Q: The target is a DUF1641 domain-containing protein from Thermocrinis: MTREYEFGLNLLNKIHEELEALSKVEDRKLAKELTQAVINPIIASAYQIKVGEGPHKDKLLGILFPLIRELRELQDLEKVRALAFELLQTLDGAKEEVSLKEEEKS

The starting nanobody, numbered sequentially along its chain, is: EVQLVESGGGLVKPGGSLRLSCAASGFTFSSYDMFWFRQAPGKEREFVSAISTGGGTDYADSVKGRFTISRDNAKNSLYLQMNSLRAEDTAVYYCVTDEITGNDFIFYWGQGTLVTVSS

Backbone model:
């Protein structure tokens, strides 16, 4: 796991509550407000993860790229909800593996 | 063609201030999120700050409270006000925007402007 990858995960962790809200959003006005709060950290994290190395990298990018596209268009809220939910689950798995690897190194 | 030209870098003592500018052309500036990234000697490029088309801002923890990003859509310009500078802020600073195309995530980078913070 590289520092770029870890930094990318940290950016996503800081918006965890907004991602949870986005995974359940039904109101289009709220979806726009949530998008303004999360889109920049998501884009920056996608770059940091892409140039780094870490657990579930390809899966994270496979979620992040479509999520960025959907958030910019904001046409299909069902797809936005599904991608946000999948991102949260994948982040939980990646964080758990990072913690296990840190314990093994120590 | 997308062009991003940074300026305002230089040598400054710790605790000092510096303001970076980025002149943008070749695209509809007001329709794109804009970013500052930096690369310290021997390190990878890292996120510094972002400003969305709607004006929302984000910062890396290491610069929050010291750096302020802003944009002027009428002048096609992006700015970074850097206060309370530290030696670890020494880096080449890049003006950046992005585009998603199918299966790829493309970043457009300026040439960079060097900021050196030294006693």
């Amino acid at each position: 796991m590289t520092r770029e990858y870890e930094f990318g995960l940290n950016l996503l962790n800081k918006i965890h509550e907004e991602l949870e809200a986005l995974s359940k959003v039904e109101d289009r006005k709220l979806a726009k407000e949530l998008t303004q709060a999360v889109i920049n950290p998501i884009i920056a994290s996608a770059y940091q993860i892409k140039v780094g190395e870490g657990p579930h990298k390809d899966k994270l990018l496979g979620i992040l790229f479509p999520l960025i596209r959907e958030l910019r268009e904001l046409q299909d809220l069902e797809k936005v909800r599904a991608l946000a939910f999948e991102l949260l689950q994948t982040l939980d798995g990646a964080k758990e593996e990072v913690s296990l690897k840190e314990e093994e190194k120590s | 063609e997308v062009q991003l030209v940074e300026s305002g870098g230089g040598l400054v003592k710790p605790g000092g201030s510096l303001r970076l500018s980025c002149a943008a052309s070749g695209f509809t500036f007001s329709s794109y999120d804009m970013f500052w990234f930096r690369q310290a000697p021997g390190k990878e490029r890292e996120f510094v700050s972002a400003i969305s088309t709607g004006g929302g801002t984000d910062y890396a923890d290491s610069v929050k409270g010291r750096f302020t990003i802003s944009r002027d859509n009428a002048k096609n310009s992006l700015y970074l006000q850097m206060n309370s500078l530290r030696a670890e802020d020494t880096a080449v600073y890049y003006c950046v925007t992005d585009e998603i195309t199918g299966n790829d995530f493309i970043f457009y980078w300026g040439q960079g402007t060097l900021v050196t913070v030294s006693s």

A: All structures and binding outcomes here are computed predictions, with no experimental support.

Q: Would the variant with T57I and F105L improve on the starting nanobody?

A: Yes, a predicted improvement, making it the current lead. In CDR2, T57 has no stable contact, while I57 grazes target N40. In CDR3, L105 keeps the backbone hydrogen bond to target K50 and packing against F65, but gives up A46 and I68. Binder G54 also gains a backbone hydrogen bond to target Q36. Neither swap can be credited alone.

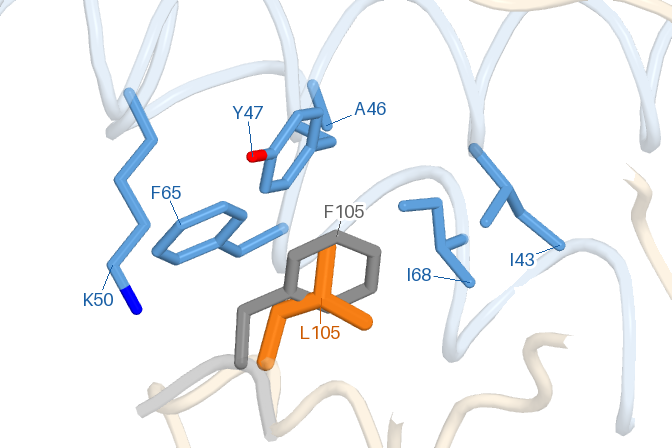
F105L near target K50, F65 and I68, with the old side chain gray, the new one orange and target residues blue. In every panel, a dashed line is a polar contact in that particular model; the text goes by what most predictions agree on, which may be fewer bonds.

Q: How do D33S and G56S look for binding?

A: Poor; predicted binding deteriorates. In CDR1, S33 trades a salt bridge with target R72 for slight contact with N40. In CDR2, S56 keeps the backbone bond to target N40 and adds a hydrogen bond to Q36's backbone. The lost charge pair probably outweighs that addition.

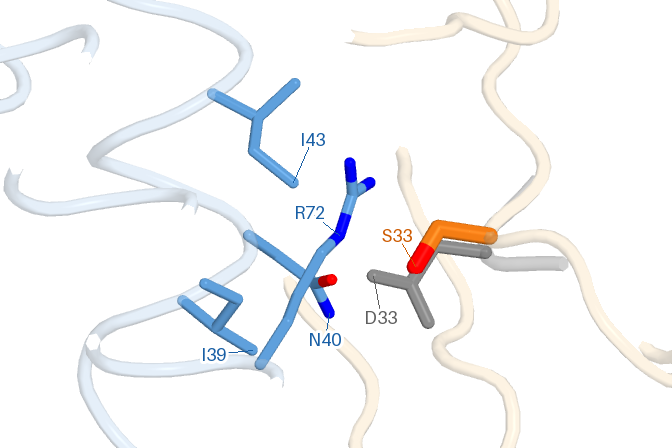
D33S with target N40 and R72.

Q: With S52M and D104E, is binding tightened or loosened?

A: Greatly loosened, by the look of the prediction. S52 in CDR2 only brushes target N40, as D104 in CDR3 does target F65. The variant has no reliable placement, so contacts cannot explain the loss, though both side chains grow and crowding is possible.

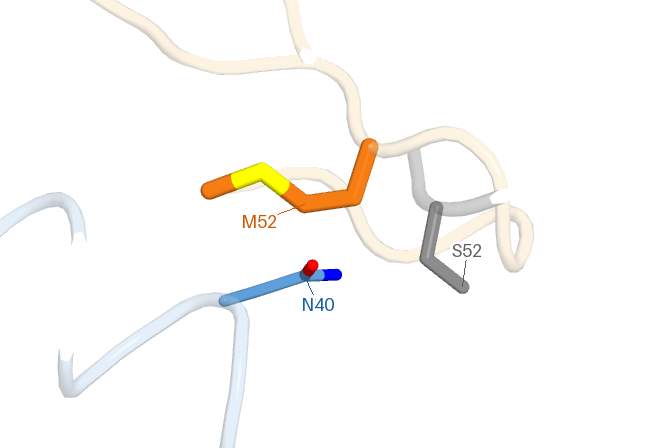
S52M beside target N40.

Q: Is the variant with D98P and L105D a stronger binder than the current lead?

A: No, it is predicted to be far weaker, and its position is uncertain. These CDR3 swaps remove the acid that pairs with target R72 and the leucine that rests against target F65. Proline may also distort the loop, while aspartate is a poor partner for a nonpolar surface.

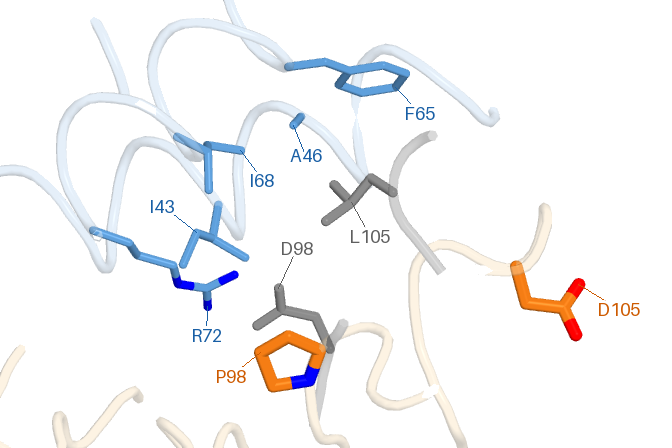
D98P and L105D overlaid on the earlier design's pose, with target I43, F65 and R72.

Q: Does the variant with Y59W and D104W bind more tightly?

A: No, much less tightly in the prediction. In the current lead, Y59 in CDR2 has no lasting contact and D104 only skims target F65. Two bulky tryptophans may be hard to accommodate, but no dependable complex emerges to show the cause.

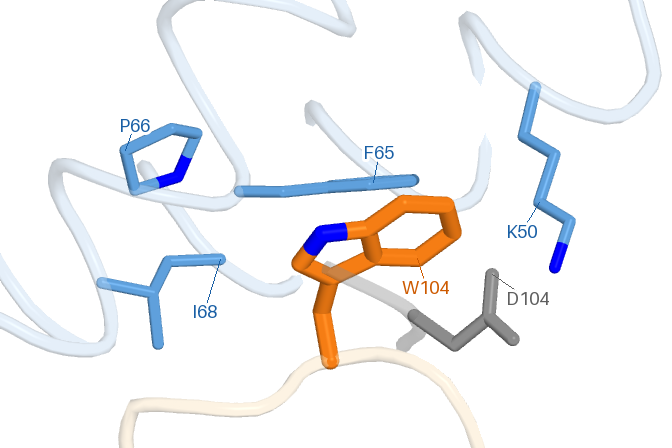
D104W overlaid on the earlier design's pose, near target K50 and F65.

Q: Would I100L with N103D improve on the current lead?

A: Yes, an expected improvement, and both CDR3 swaps carry forward. I100 packs against target F65 and I68, and L100 reaches R69 as well. Position 103 lightly touches target F65 and R69 before and after. Leucine's branching may fit better, or aspartate may complement the arginine's charge; the effects are not separated.

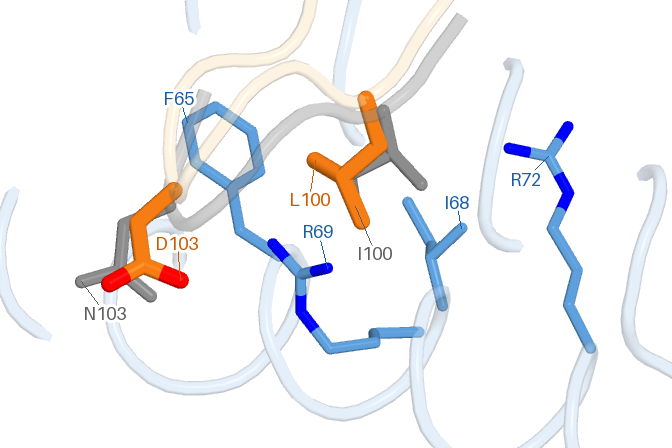
I100L and N103D with target F65, I68 and R69.

Q: How do L105F and F107I look?

A: Very poor; modelled binding falls sharply, and the nanobody sits differently. In CDR3, F105 merely leans on target K50, losing the backbone bond and the F65 contact. Binder position 107 leaves target I43 and Y47 for V51. Its aromatic ring may help anchor the original arrangement, though either swap could drive the shift.

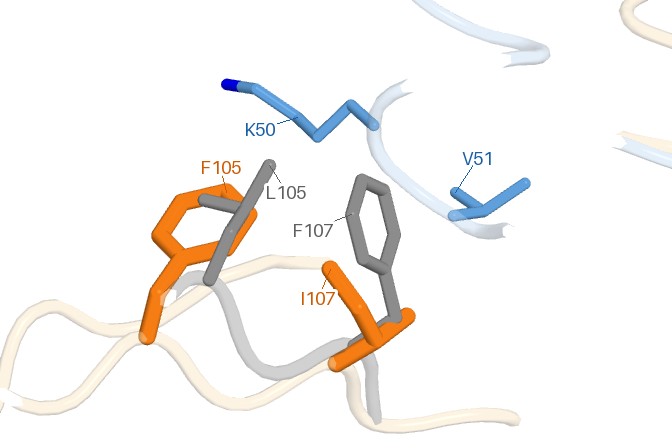
L105F and F107I near target K50 and V51, with the old binder overlaid on the new pose.

Q: Do G56S and I106V tighten or loosen binding?

A: Seemingly neither in the prediction, so the current lead stays. S56 adds packing and a hydrogen bond with target Q36, while CDR3 position 106 has no consistent contact either way. Extra contacts need not bring a benefit. This also points to D33S as the likelier cause of the earlier setback with G56S.

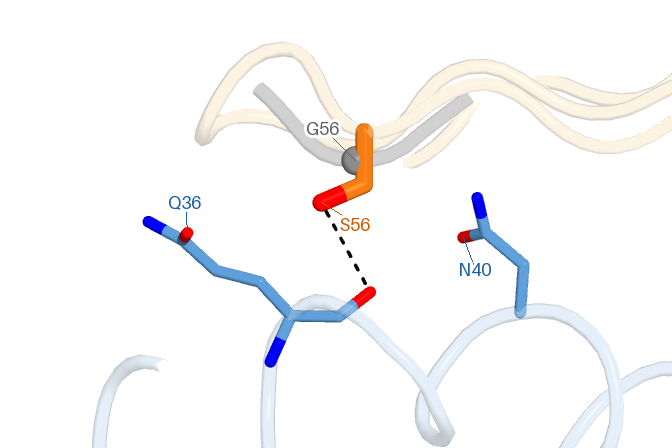
G56S with target Q36 and N40.

Q: Is the variant with G56Q and D104L a stronger binder?

A: No, it is computed to be weaker. Q56 keeps the backbone bond to target N40 and lies against Q36. However, D104 forms a salt bridge with target K50 in the current lead, and L104 finds no steady partner. Losing that pairing is a plausible cause.

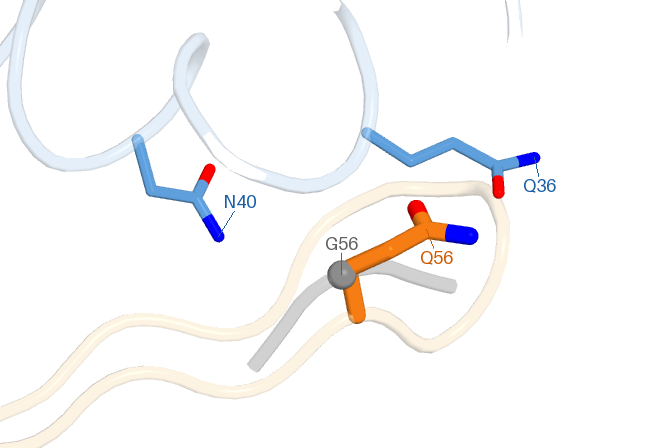
G56Q with target Q36 and N40.

Q: Does the variant with D33S and D58L bind more tightly?

A: No, it is expected to bind far less tightly. S33 hydrogen-bonds to target N40 but forfeits the R72 salt bridge. In CDR2, L58 still meets target P41 but loses aspartate's hydrogen bond and packing with N40. Both acids seem better matched to these polar partners.

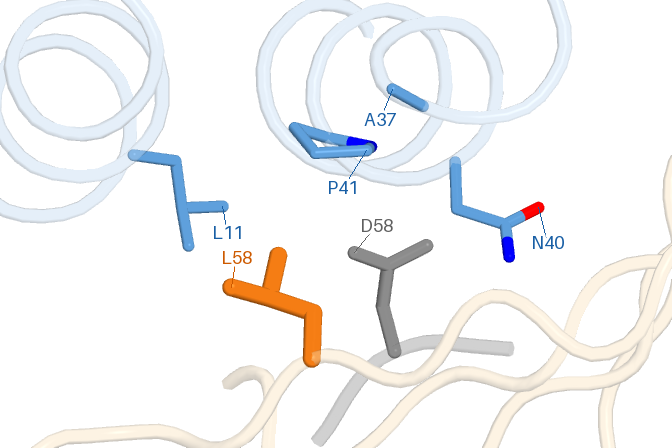
D58L with target N40 and P41.

Q: Would D58I with D98E be an improvement?

A: No, a large predicted setback. I58 packs against target N40 and P41, but its side chain cannot hydrogen-bond. E98 retains the contacts with target I43 and R72. Binder D33 and R45 gain packing with target N40 and Y47 respectively, while binder G56 and L105 lose their backbone bonds to the target. The swaps may disturb the fit well beyond their own positions.

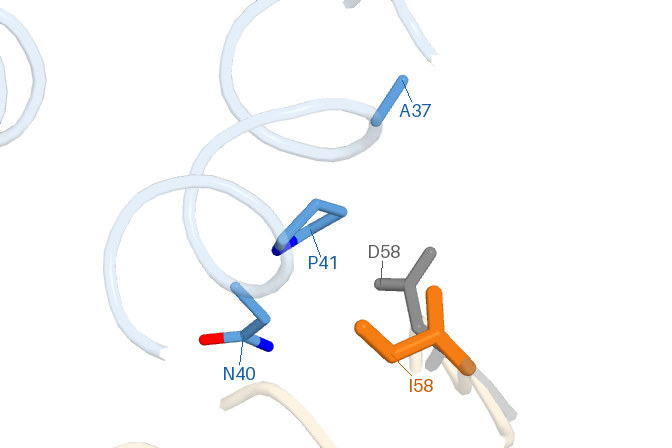
D58I with target A37, N40 and P41.

Q: How do G56S and L105M look for binding?

A: Poor; computed binding declines. S56 again engages target Q36, and M105 keeps leucine's contacts while adding target I68, so contacts do not explain the result. Since G56S appears neutral alongside I106V, suspicion falls on methionine, whose flexibility may make it costlier to hold in place.

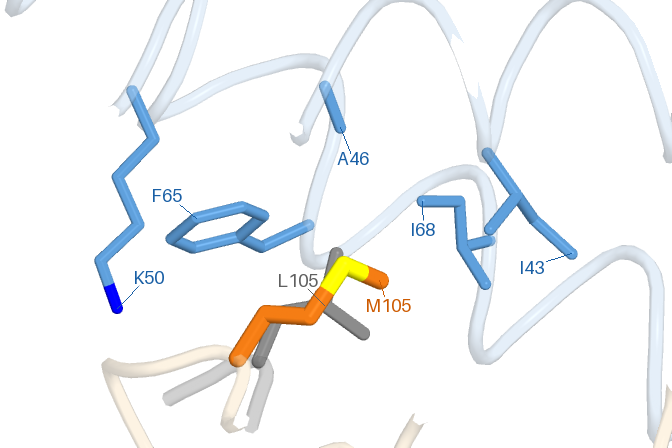
L105M with target K50, F65 and I68.

Q: With S52D and L105F, is binding tightened or loosened?

A: Loosened a great deal, as modelled. D52 loses serine's light contact with target I39 and N40, and binder D58 slips off target P41. F105 only grazes target K50, without the backbone bond or F65 packing. Either the new charge near binder D58 or the larger ring could be responsible.

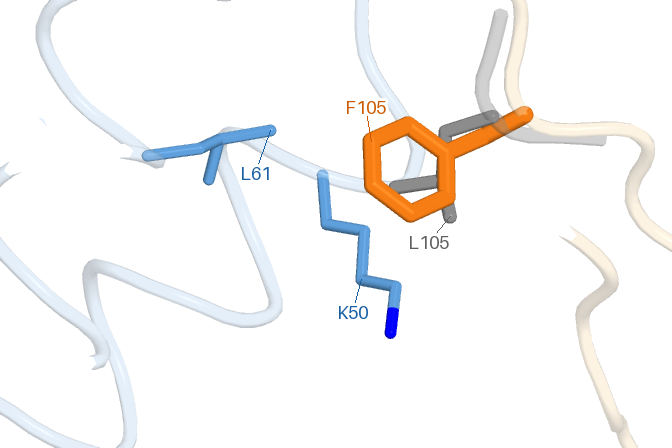
L105F near target K50 and L61, with the old binder overlaid on the new pose.

Q: Is the variant with D33S and L100I stronger than the current lead?

A: No, far weaker by prediction. S33 again exchanges the salt bridge with target R72 for a hydrogen bond to N40. I100 touches target I68 and R69 but misses F65. Every variant so far with D33S fares worse, which implicates the salt bridge, though reduced packing may contribute.

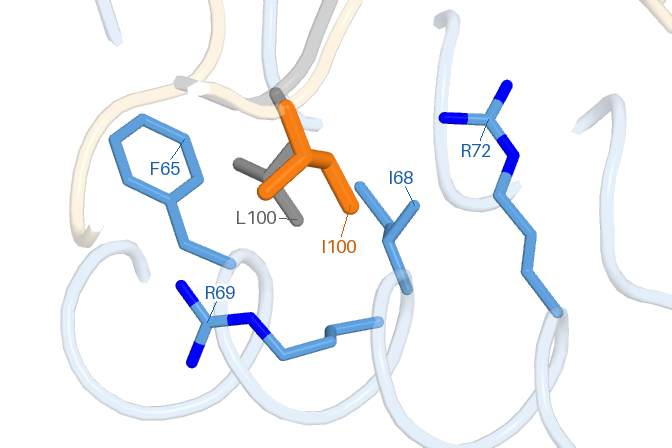
L100I with target F65, I68 and R69.

Q: Does the variant with D33Y and G56N bind more tightly?

A: No, its modelled binding is much looser. Y33 lies against target I39, I43 and R72 but offers no negative charge. N56 keeps the backbone bond to target N40 and engages Q36 as serine does. Added packing apparently cannot replace the salt bridge, although D33Y is not tested alone.

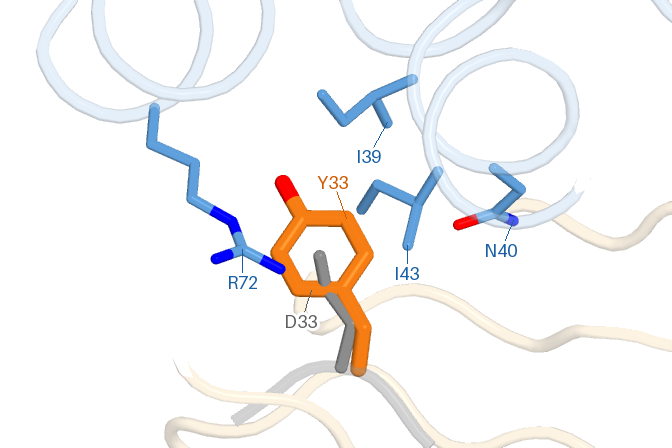
D33Y with target I39, I43 and R72.

Q: Would G54D with L105F improve on the current lead?

A: No, a major predicted setback, with no trustworthy bound arrangement. In the current lead, G54 in CDR2 bonds through its backbone to target Q36, and L105 engages target K50 and F65. Aspartate may strain a turn that suits glycine. Phenylalanine at 105 repeatedly accompanies poorer results, but always with another swap.

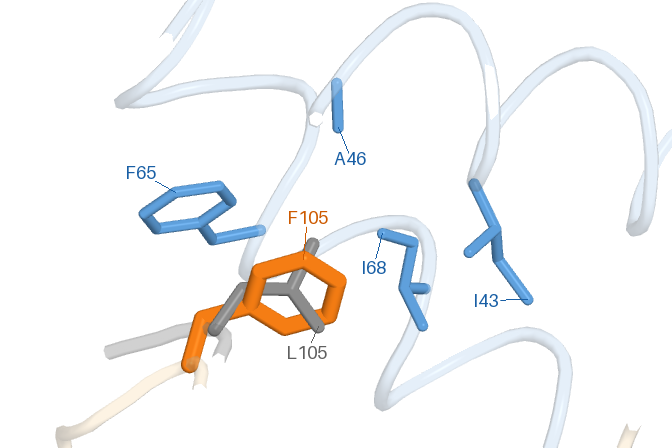
L105F overlaid on the earlier design's pose, with target A46, F65 and I68.

Q: Which design comes out best overall?

A: The one carrying T57I, I100L, N103D and F105L. Its predicted binding is far better than the starting nanobody's, with moderate confidence in the interface. Its sequence is: EVQLVESGGGLVKPGGSLRLSCAASGFTFSSYDMFWFRQAPGKEREFVSAISTGGGIDYADSVKGRFTISRDNAKNSLYLQMNSLRAEDTAVYYCVTDELTGDDLIFYWGQGTLVTVSS

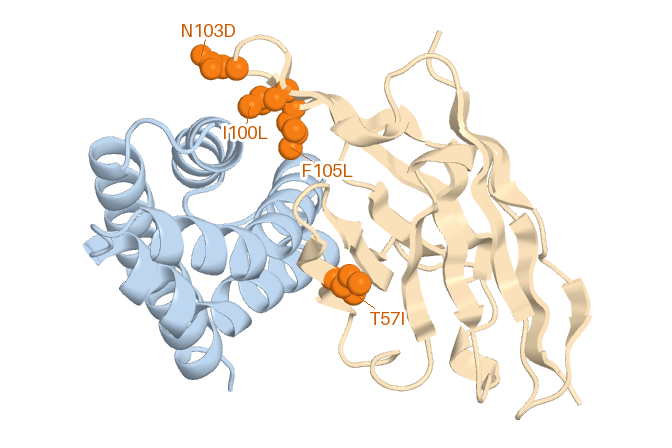
The whole final complex, with the target pale blue, the binder pale orange and side chains that differ from the start as orange spheres.

Q: What does this target want from a binder?

A: The predictions favor acids facing its basic residues: binder D33 and D98 at target R72, D104 at target K50, and D61 at target K14. They favor leucines at binder 100 and 105 against the patch around target F65, with the backbone of 105 bonded to target K50. Binder aromatics F35, F37, F47, F107 and W109 cover the helical surface around target I43, A44 and Y47, though only F107 is varied here.

In CDR2, the predictions favor D58 for its hydrogen bond to target N40, and small residues at 52, 54 and 56. With the caution that every swap comes paired with another, they argue against removing the acids at binder 33, 58, 98 or 104, putting phenylalanine, methionine or aspartate at 105, or trading a salt bridge for extra packing.